User: The target is the cytochrome c subunit of a photosynthetic reaction center from Gemmatimonadota. Where does this 91-residue minibinder sit on it?

Target: MYHLKRLRAFLTSACLATLVSSLSLAEAVDAQGWFPEEFKNLTIVPTDIAPDTLQAMMNSMADGLGVRCTFCHVREGRRTDFASDENKHKKIARDMMRMTQKINDEFLTRPGGLKVECITCHRGMKEPYTLAQVLSKTLAKEGLDAMMAKYGELREEYYGRAAYDFGEQTLMLMATDLEIEAGLRVLRKNLEYYPESADTHVQLGNLLLQSGDREGGIAALEEAVKLDPRNRWARGQLRRAREGDTTQDEE

Starting binder: MSDDDDFRSAEAFLDRLRATAEDILASGDDDRAERLYDRFDAFLSRLRSRERRLRRRPRSGSSLSLASRYKRLYRRAYNAMFRFLLRYRLF

Predicted complex (target, then binder):
């Protein structure tokens, strides 16, 4: 008795879901597909394109940008109006498709060679900034604390997705453009993720020496040499720091 | 020669080192990269020595001001070399 009631309720719920789907204005959408069989307002692709081909193209673009259909297409209640041009992102997407076609057709012409897709540049993101570009913009607009918080936020969301380069060099390169105190903070953040980066320890050591922290600078350079004994740069920096220290004491 | 002329010569030398670094990054010549390393290293040592001499025997406030200019030039040169090493992967 209980199992029969559960089965009837389950079947009733499935019927309601099907009925809601069948009330769609498209009438071309079935239970397994939401994609229209009739296409309106096609501008970039051939008007006789196969529906499965068009859907695969649209899904590839959405995946490449990390968005849903409604990023580019107008939503009216439960329905998406694929034909409407009201959404500004749809117009931008058409321009990006024209650019992509031109690159592939006019510049990447080697048979069997490279072709670009949306994901090639966008990497699952709406705007395909590099990590360094995002961080530099945040620094300029909101300051160092905001930039460092942004780095942690982006790392938490995107690490391992090939969206951004979170390798040890990103923060090391950024630190070369910063004032000493800001650079020290950025390098210490980098060591939270890459404690065995000899290059980061070299950079930290030299920056500490420049700040007047002699003992801290030498200690960092010693750690760099320990981590990478074959690193000619690290050994040279350590030797220079020790020699300068000796000459300074003789004064 | 004036102290300003010497300093401007040092700045011009750094500009030449940076231009050489960009050329090597484009070409990928390991022998030139090693020689550039040696030139940068020698330059850094000279800048440090100049700053130290100016601080040990200050003749005026302008000597200490010039020492501070050499300290800042040292940082510029160091960062240029470090960026080159990271980008060329000479480590």
């Amino acid at each position: 008795m209980y199992h029969l009631k559960r089965l009837r309720a389950f079947l009733t719920s499935a019927c309601l879901a099907t009925l809601v789907s069948s009330l769609s204005l498209a009438e071309a959408v079935d239970a397994q597909g939401w994609f229209p069989e009739e296409f309106k307002n096609l501008t970039i692709v051939p008007t006789d394109i196969a529906p499965d081909t068009l859907q695969a193209m649209m899904n590839s673009m959405a995946d490449g940008l990390g968005v849903r259909c409604t990023f580019c297409h107008v939503r009216e209640g439960r329905r998406t109006d694929f034909a409407s041009d009201e959404n500004k992102h749809k117009k931008i997407a058409r321009d990006m498709m024209r650019m992509t076609q031109k690159i592939n057709d006019e510049f990447l012409t080697r048979p069997g060679g490279l072709k670009v897709e949306c994901i090639t540049c966008h990497r699952g993101m709406k705007e395909p900034y590099t990590l360094a570009q995002v961080l530099s913009k945040t620094l300029a607009k909101e300051g160092l604390d905001a930039m460092m918080a942004k780095y942690g936020e982006l790392r938490e969301e995107y690490y391992g997705r090939a969206a951004y380069d979170f390798g040890e060099q990103t923060l090391m390169l950024m630190a070369t453009d910063l004032e000493i105190e800001a650079g020290l903070r950025v390098l210490r953040k980098n060591l939270e993720y890459y404690p065995e980066s000899a290059d980061t320890h070299v950079q930290l050591g030299n920056l500490l020496l420049q700040s007047g922290d002699r003992e801290g600078g030498i200690a960092a350079l010693e750690e760099a040499v320990k981590l990478d004994p074959r690193n000619r740069w690290a050994r040279g920096q350590l030797r220079r720091a020790r020699e300068g220290d000796t000459t300074q004491d003789e004064e | 020669m004036s102290d300003d002329d010497d300093f401007r010569s040092a700045e011009a030398f750094l500009d030449r080192l940076r231009a050489t670094a960009e050329d090597i990054l484009a070409s990928g010549d390991d022998d030139r990269a090693e020689r550039l390393y040696d030139r940068f290293d020698a330059f850094l040592s000279r800048l440090r020595s100049r700053e130290r001499r100016l601080r040990r025997r200050p003749r005026s406030g302008s000597s200490l001001s010039l020492a501070s200019r050499y300290k800042r030039l040292y940082r510029r040169a160091y960062n240029a070399m470090f960026r080159f090493l990271l980008r060329y992967r000479l480590f």

Reply: The site is mostly helical. Binder helix 2 faces the target's R232, W233 and R240, while helix 3 covers W233 and reaches M172, T176, D177 and Q210. All structures and binding effects here are computed, not measured. Each variant is compared with the parent sequence, the best design so far.

User: What does Y70F do in the binder?

Reply: Y70, in helix 3, has no stable contact with the target. The predicted effect is neutral. Phenylalanine finds no partner either, so the hydroxyl seems dispensable.

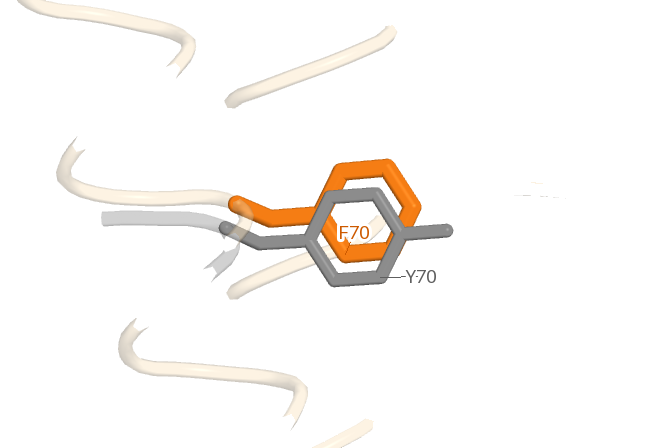
Y70F, with the old side chain gray and the new one orange; target residues, blue in close-ups, are too distant to appear. Only one of the repeated predictions is pictured each time, with dashes for its possible hydrogen bonds; the text counts only contacts that most of the models share.

User: What about Y37Q?

Reply: Y37, in helix 2, rests against the target's R232 and W233 and hydrogen-bonds to the R232 backbone. The modelled interaction gets weaker. Glutamine only grazes those residues, probably a poor substitute for the broad ring. Binder Y74 gains contacts, but R75 loses its hydrogen bond to target Q210.

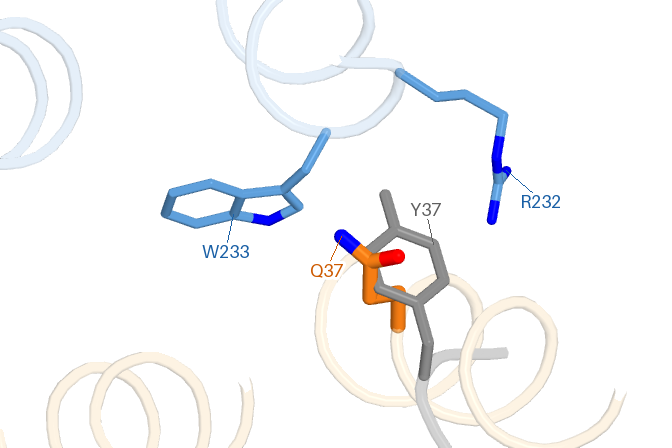
Y37Q beside target R232 and W233.

User: And Y37F+R83F?

Reply: This removes the Y37 hydroxyl and replaces R83 in helix 3, which touches target L173, hydrogen-bonds to T176 and forms a salt bridge with D177. The predicted effect is negative. No reliable binding geometry emerges, so lost polar bonds are only a plausible cause, and neither change can be singled out.

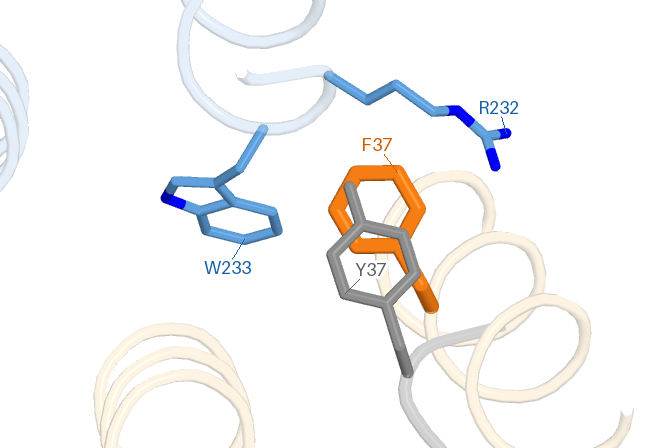
The Y37F change, with target R232 and W233.

User: How does D41Y fare?

Reply: D41, in helix 2, forms a salt bridge with target R240. With tyrosine, the modelled interaction weakens. The new side chain lies against Q237 and hydrogen-bonds to R240, but the charge pairing is gone, and binder Y37 loses its hold on target R232. Those losses probably outweigh the added packing.

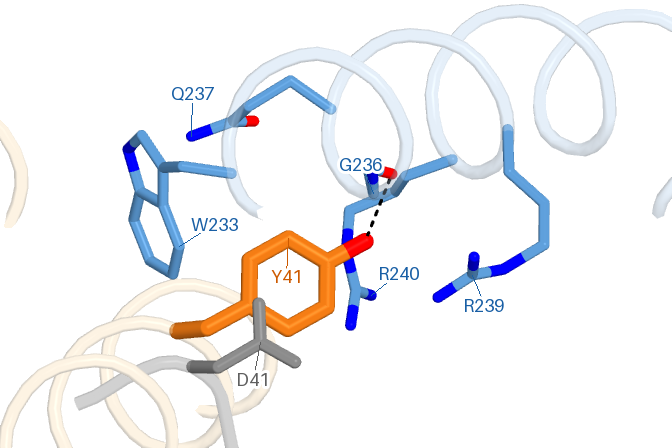
D41Y among target W233, Q237, R239 and R240.

User: What happens with R56P?

Reply: R56, in helix 2, has no lasting target contact in this parent sequence. The modelled interaction is about the same. Proline makes none either, and although it often disrupts helices, it appears tolerated here.

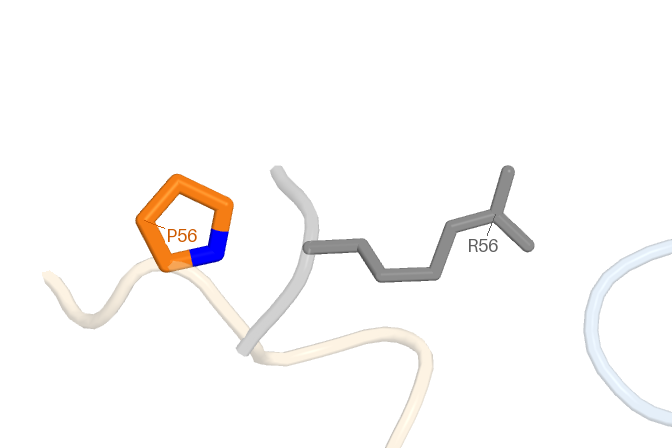
R56P, with the old binder laid onto the new pose and no target residue nearby.

User: And R83K?

Reply: The binder's arginine touches target L173, hydrogen-bonds to T176 and pairs with D177. The predicted effect is positive, and R83K joins the parent sequence. Lysine keeps the salt bridge and the packing against T176, while giving up the hydrogen bond and the L173 contact. The contacts alone don't explain the gain.

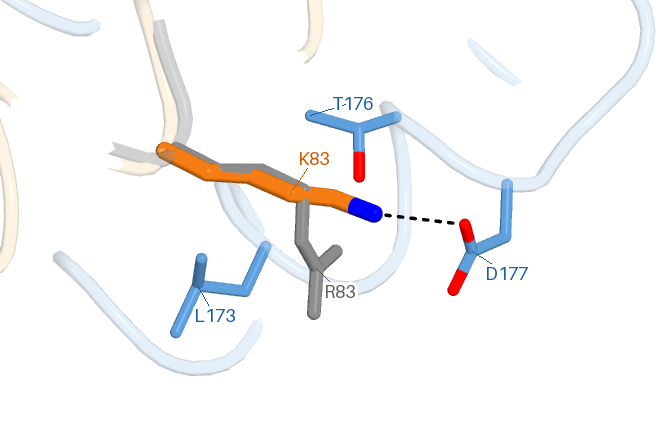
R83K next to target L173, T176 and D177.

User: What does R75V do?

Reply: R75, in helix 3, now lies against target Q210. The modelled interaction gets much weaker, and the binder cannot be placed with confidence. Valine may be too short and nonpolar to engage the glutamine, and its branching suits helices poorly.

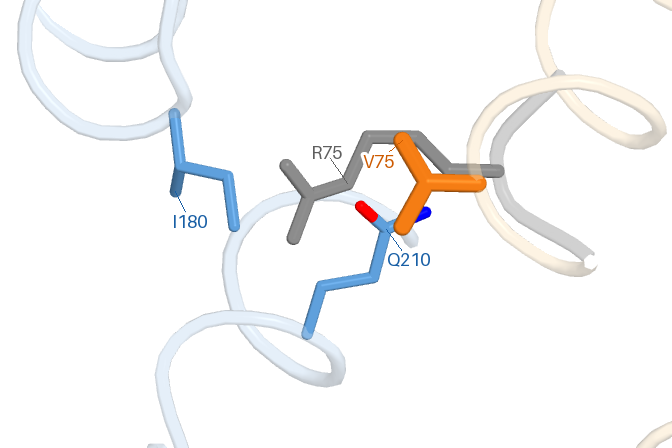
R75V with target I180 and Q210.

User: How about L44I+R75H?

Reply: L44, in helix 2, touches target W233, and R75 touches Q210. The predicted effect is roughly neutral, so the parent sequence stays. I44 has no steady partner, whereas H75 meets target I180 and hydrogen-bonds to Q210 and the L178 backbone. Binder Y37 loses its R232 contacts. Gains and losses may cancel, though the two changes aren't tested separately.

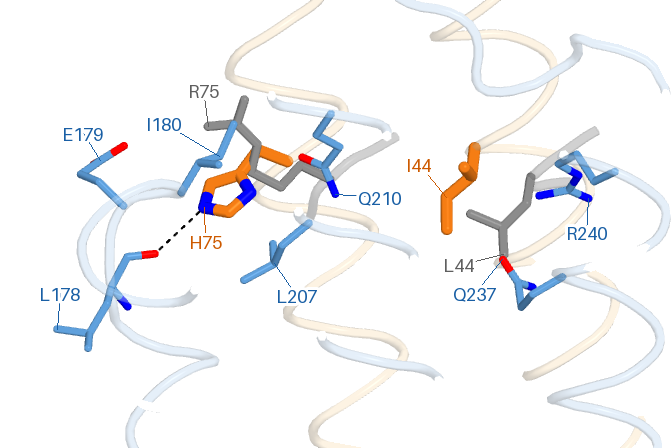
L44I+R75H, with target residues including L178, I180, Q210 and R240.

User: What comes of S49R?

Reply: S49, in helix 2, makes no consistent contact with the target. The modelled interaction gets stronger, and S49R is carried forward. Arginine only brushes target Q248, so the benefit may be indirect: binder L44 now rests on target R240, and binder Y78 hydrogen-bonds to Q203.

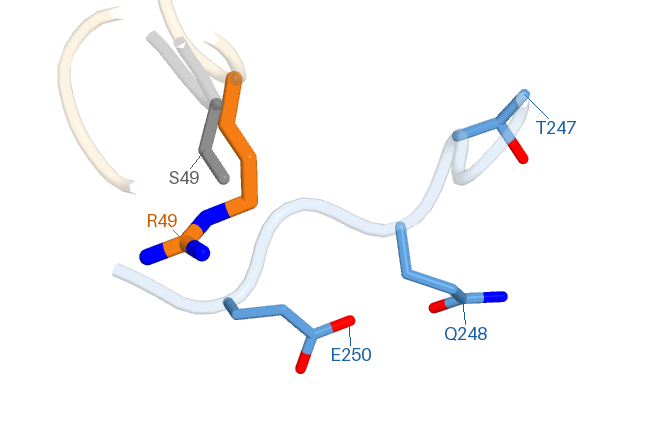
S49R near target T247, Q248 and E250.

User: And D41E+F82M?

Reply: D41 now pairs with both R239 and R240 of the target, while F82, in helix 3, sits against M172, T176 and Q203. The predicted effect is strongly negative. E41 keeps the R240 bridge and bonds to Q237 but loses R239; M82 trades M172 for W233. The binder shifts, losing L44's packing and Y37's hydrogen bond. Similar chemistry in a different shape probably disturbs the fit, but either change could be responsible.

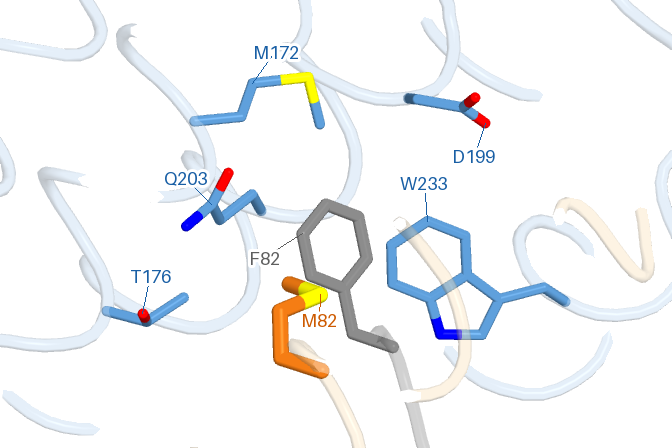
The F82M change amid target M172, T176, Q203 and W233.

User: What about R48N+R52L?

Reply: Both lie in helix 2, where R48 has no stable partner and R52 touches target G244. Together the changes strengthen the modelled interaction, and both enter the parent sequence. N48 hydrogen-bonds to target E243 and the R240 backbone, and L52 nestles against E243 and G244. Binder Y37, K71 and Y74 gain hydrogen bonds, while D41 and S45 each lose one. Shorter, uncharged side chains may fit better beside this arginine-rich target helix, though the credit belongs to the pair.

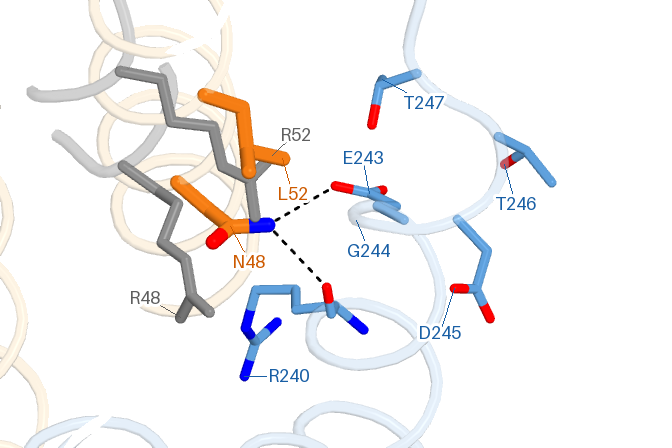
R48N+R52L alongside target R240, E243 and G244.

User: How does S45D fare?

Reply: S45, in helix 2, only skims target R239 and R240. The modelled interaction is essentially unchanged, and serine stays. Aspartate forms salt bridges with both arginines, but binder D41 already pairs with them, so a second acid may barely repay the cost of shedding its water.

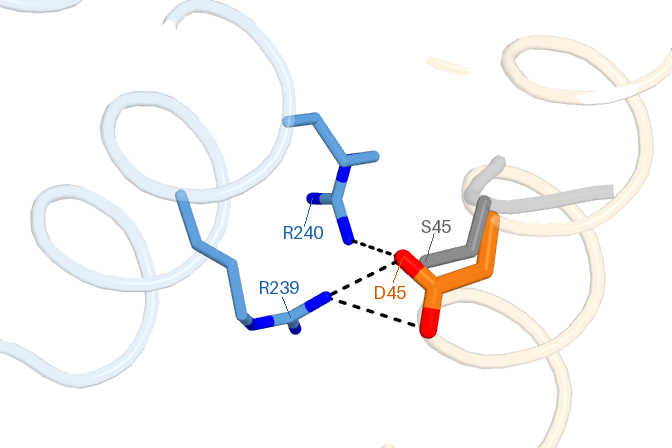
S45D facing target R239 and R240.

User: What happens with D41S+R56A?

Reply: D41 holds those two salt bridges, and R56 now touches target T247 and hydrogen-bonds to its backbone. The predicted effect is large and negative, with no dependable arrangement to inspect. Losing the acid is the likelier cause, given D41Y and the neutral R56P. However, R56P comes from a parent sequence without the T247 contact, so R56A may contribute too.

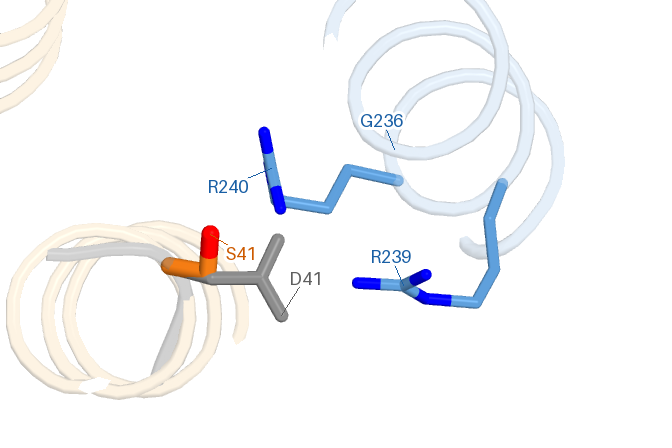
The D41S change, laid onto the earlier design's pose, with target G236, R239 and R240.

User: And N48P+L52M?

Reply: N48 bonds to target R240 and E243, and L52 lies against E243 and G244. The modelled interaction becomes far weaker. Neither new residue keeps a steady contact, and target R239 loses its bridge to binder D41, while R240 loses its packing with L44. Proline cannot supply asparagine's side-chain hydrogen bonds and may distort helix 2, although methionine's share is unknown.

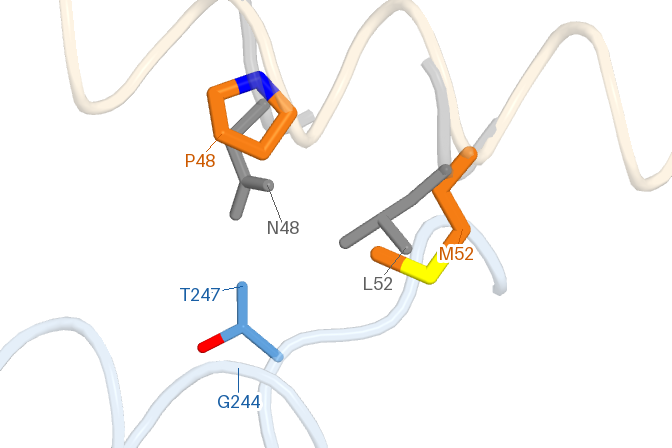
N48P+L52M near target G244 and T247, with the old binder laid onto the new pose.

User: Which design is best overall?

Reply: The one carrying R48N+S49R+R52L+R83K. Its modelled interaction is much stronger than the starting binder's, and its interface is predicted with confidence.

Final binder: MSDDDDFRSAEAFLDRLRATAEDILASGDDDRAERLYDRFDAFLSRLNRRELRLRRRPRSGSSLSLASRYKRLYRRAYNAMFKFLLRYRLF

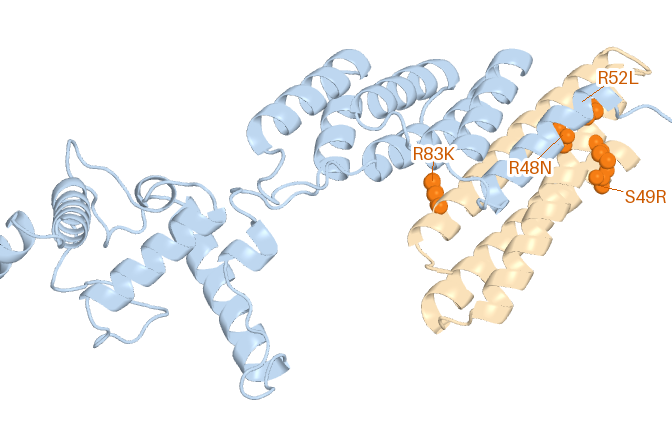
The whole final complex, with the target pale blue, the binder pale orange and the side chains that differ from the start as orange spheres.

User: What does this target want from a binder?

Reply: The predictions favor a nonpolar core edged with matched charges and hydrogen bonds. Binder L44, Y78, M81 and L85 surround target W233, while F82 and L86 cover the patch formed by M172, L173 and T176. That picture rests mostly on contacts, since none of these positions is changed alone.

On helix 2, they favor tyrosine at 37, with the acids at 34 and 38 also facing target R232, and aspartate at 41 pairing with R239 and R240. Asparagine at 48 with leucine at 52 extends the interface toward target E243, and arginine at 49 helps for less clear reasons. On helix 3, position 75 appears to need a polar side chain that reaches target Q210, either arginine or perhaps histidine, and position 83 does best with lysine opposite D177.

The predictions argue against glutamine at 37, valine at 75 and replacing D41, and they counsel caution with proline at 48 or methionine at 82, each seen only alongside another change. Extra contacts, even salt bridges, need not strengthen predicted binding when they duplicate or displace existing ones.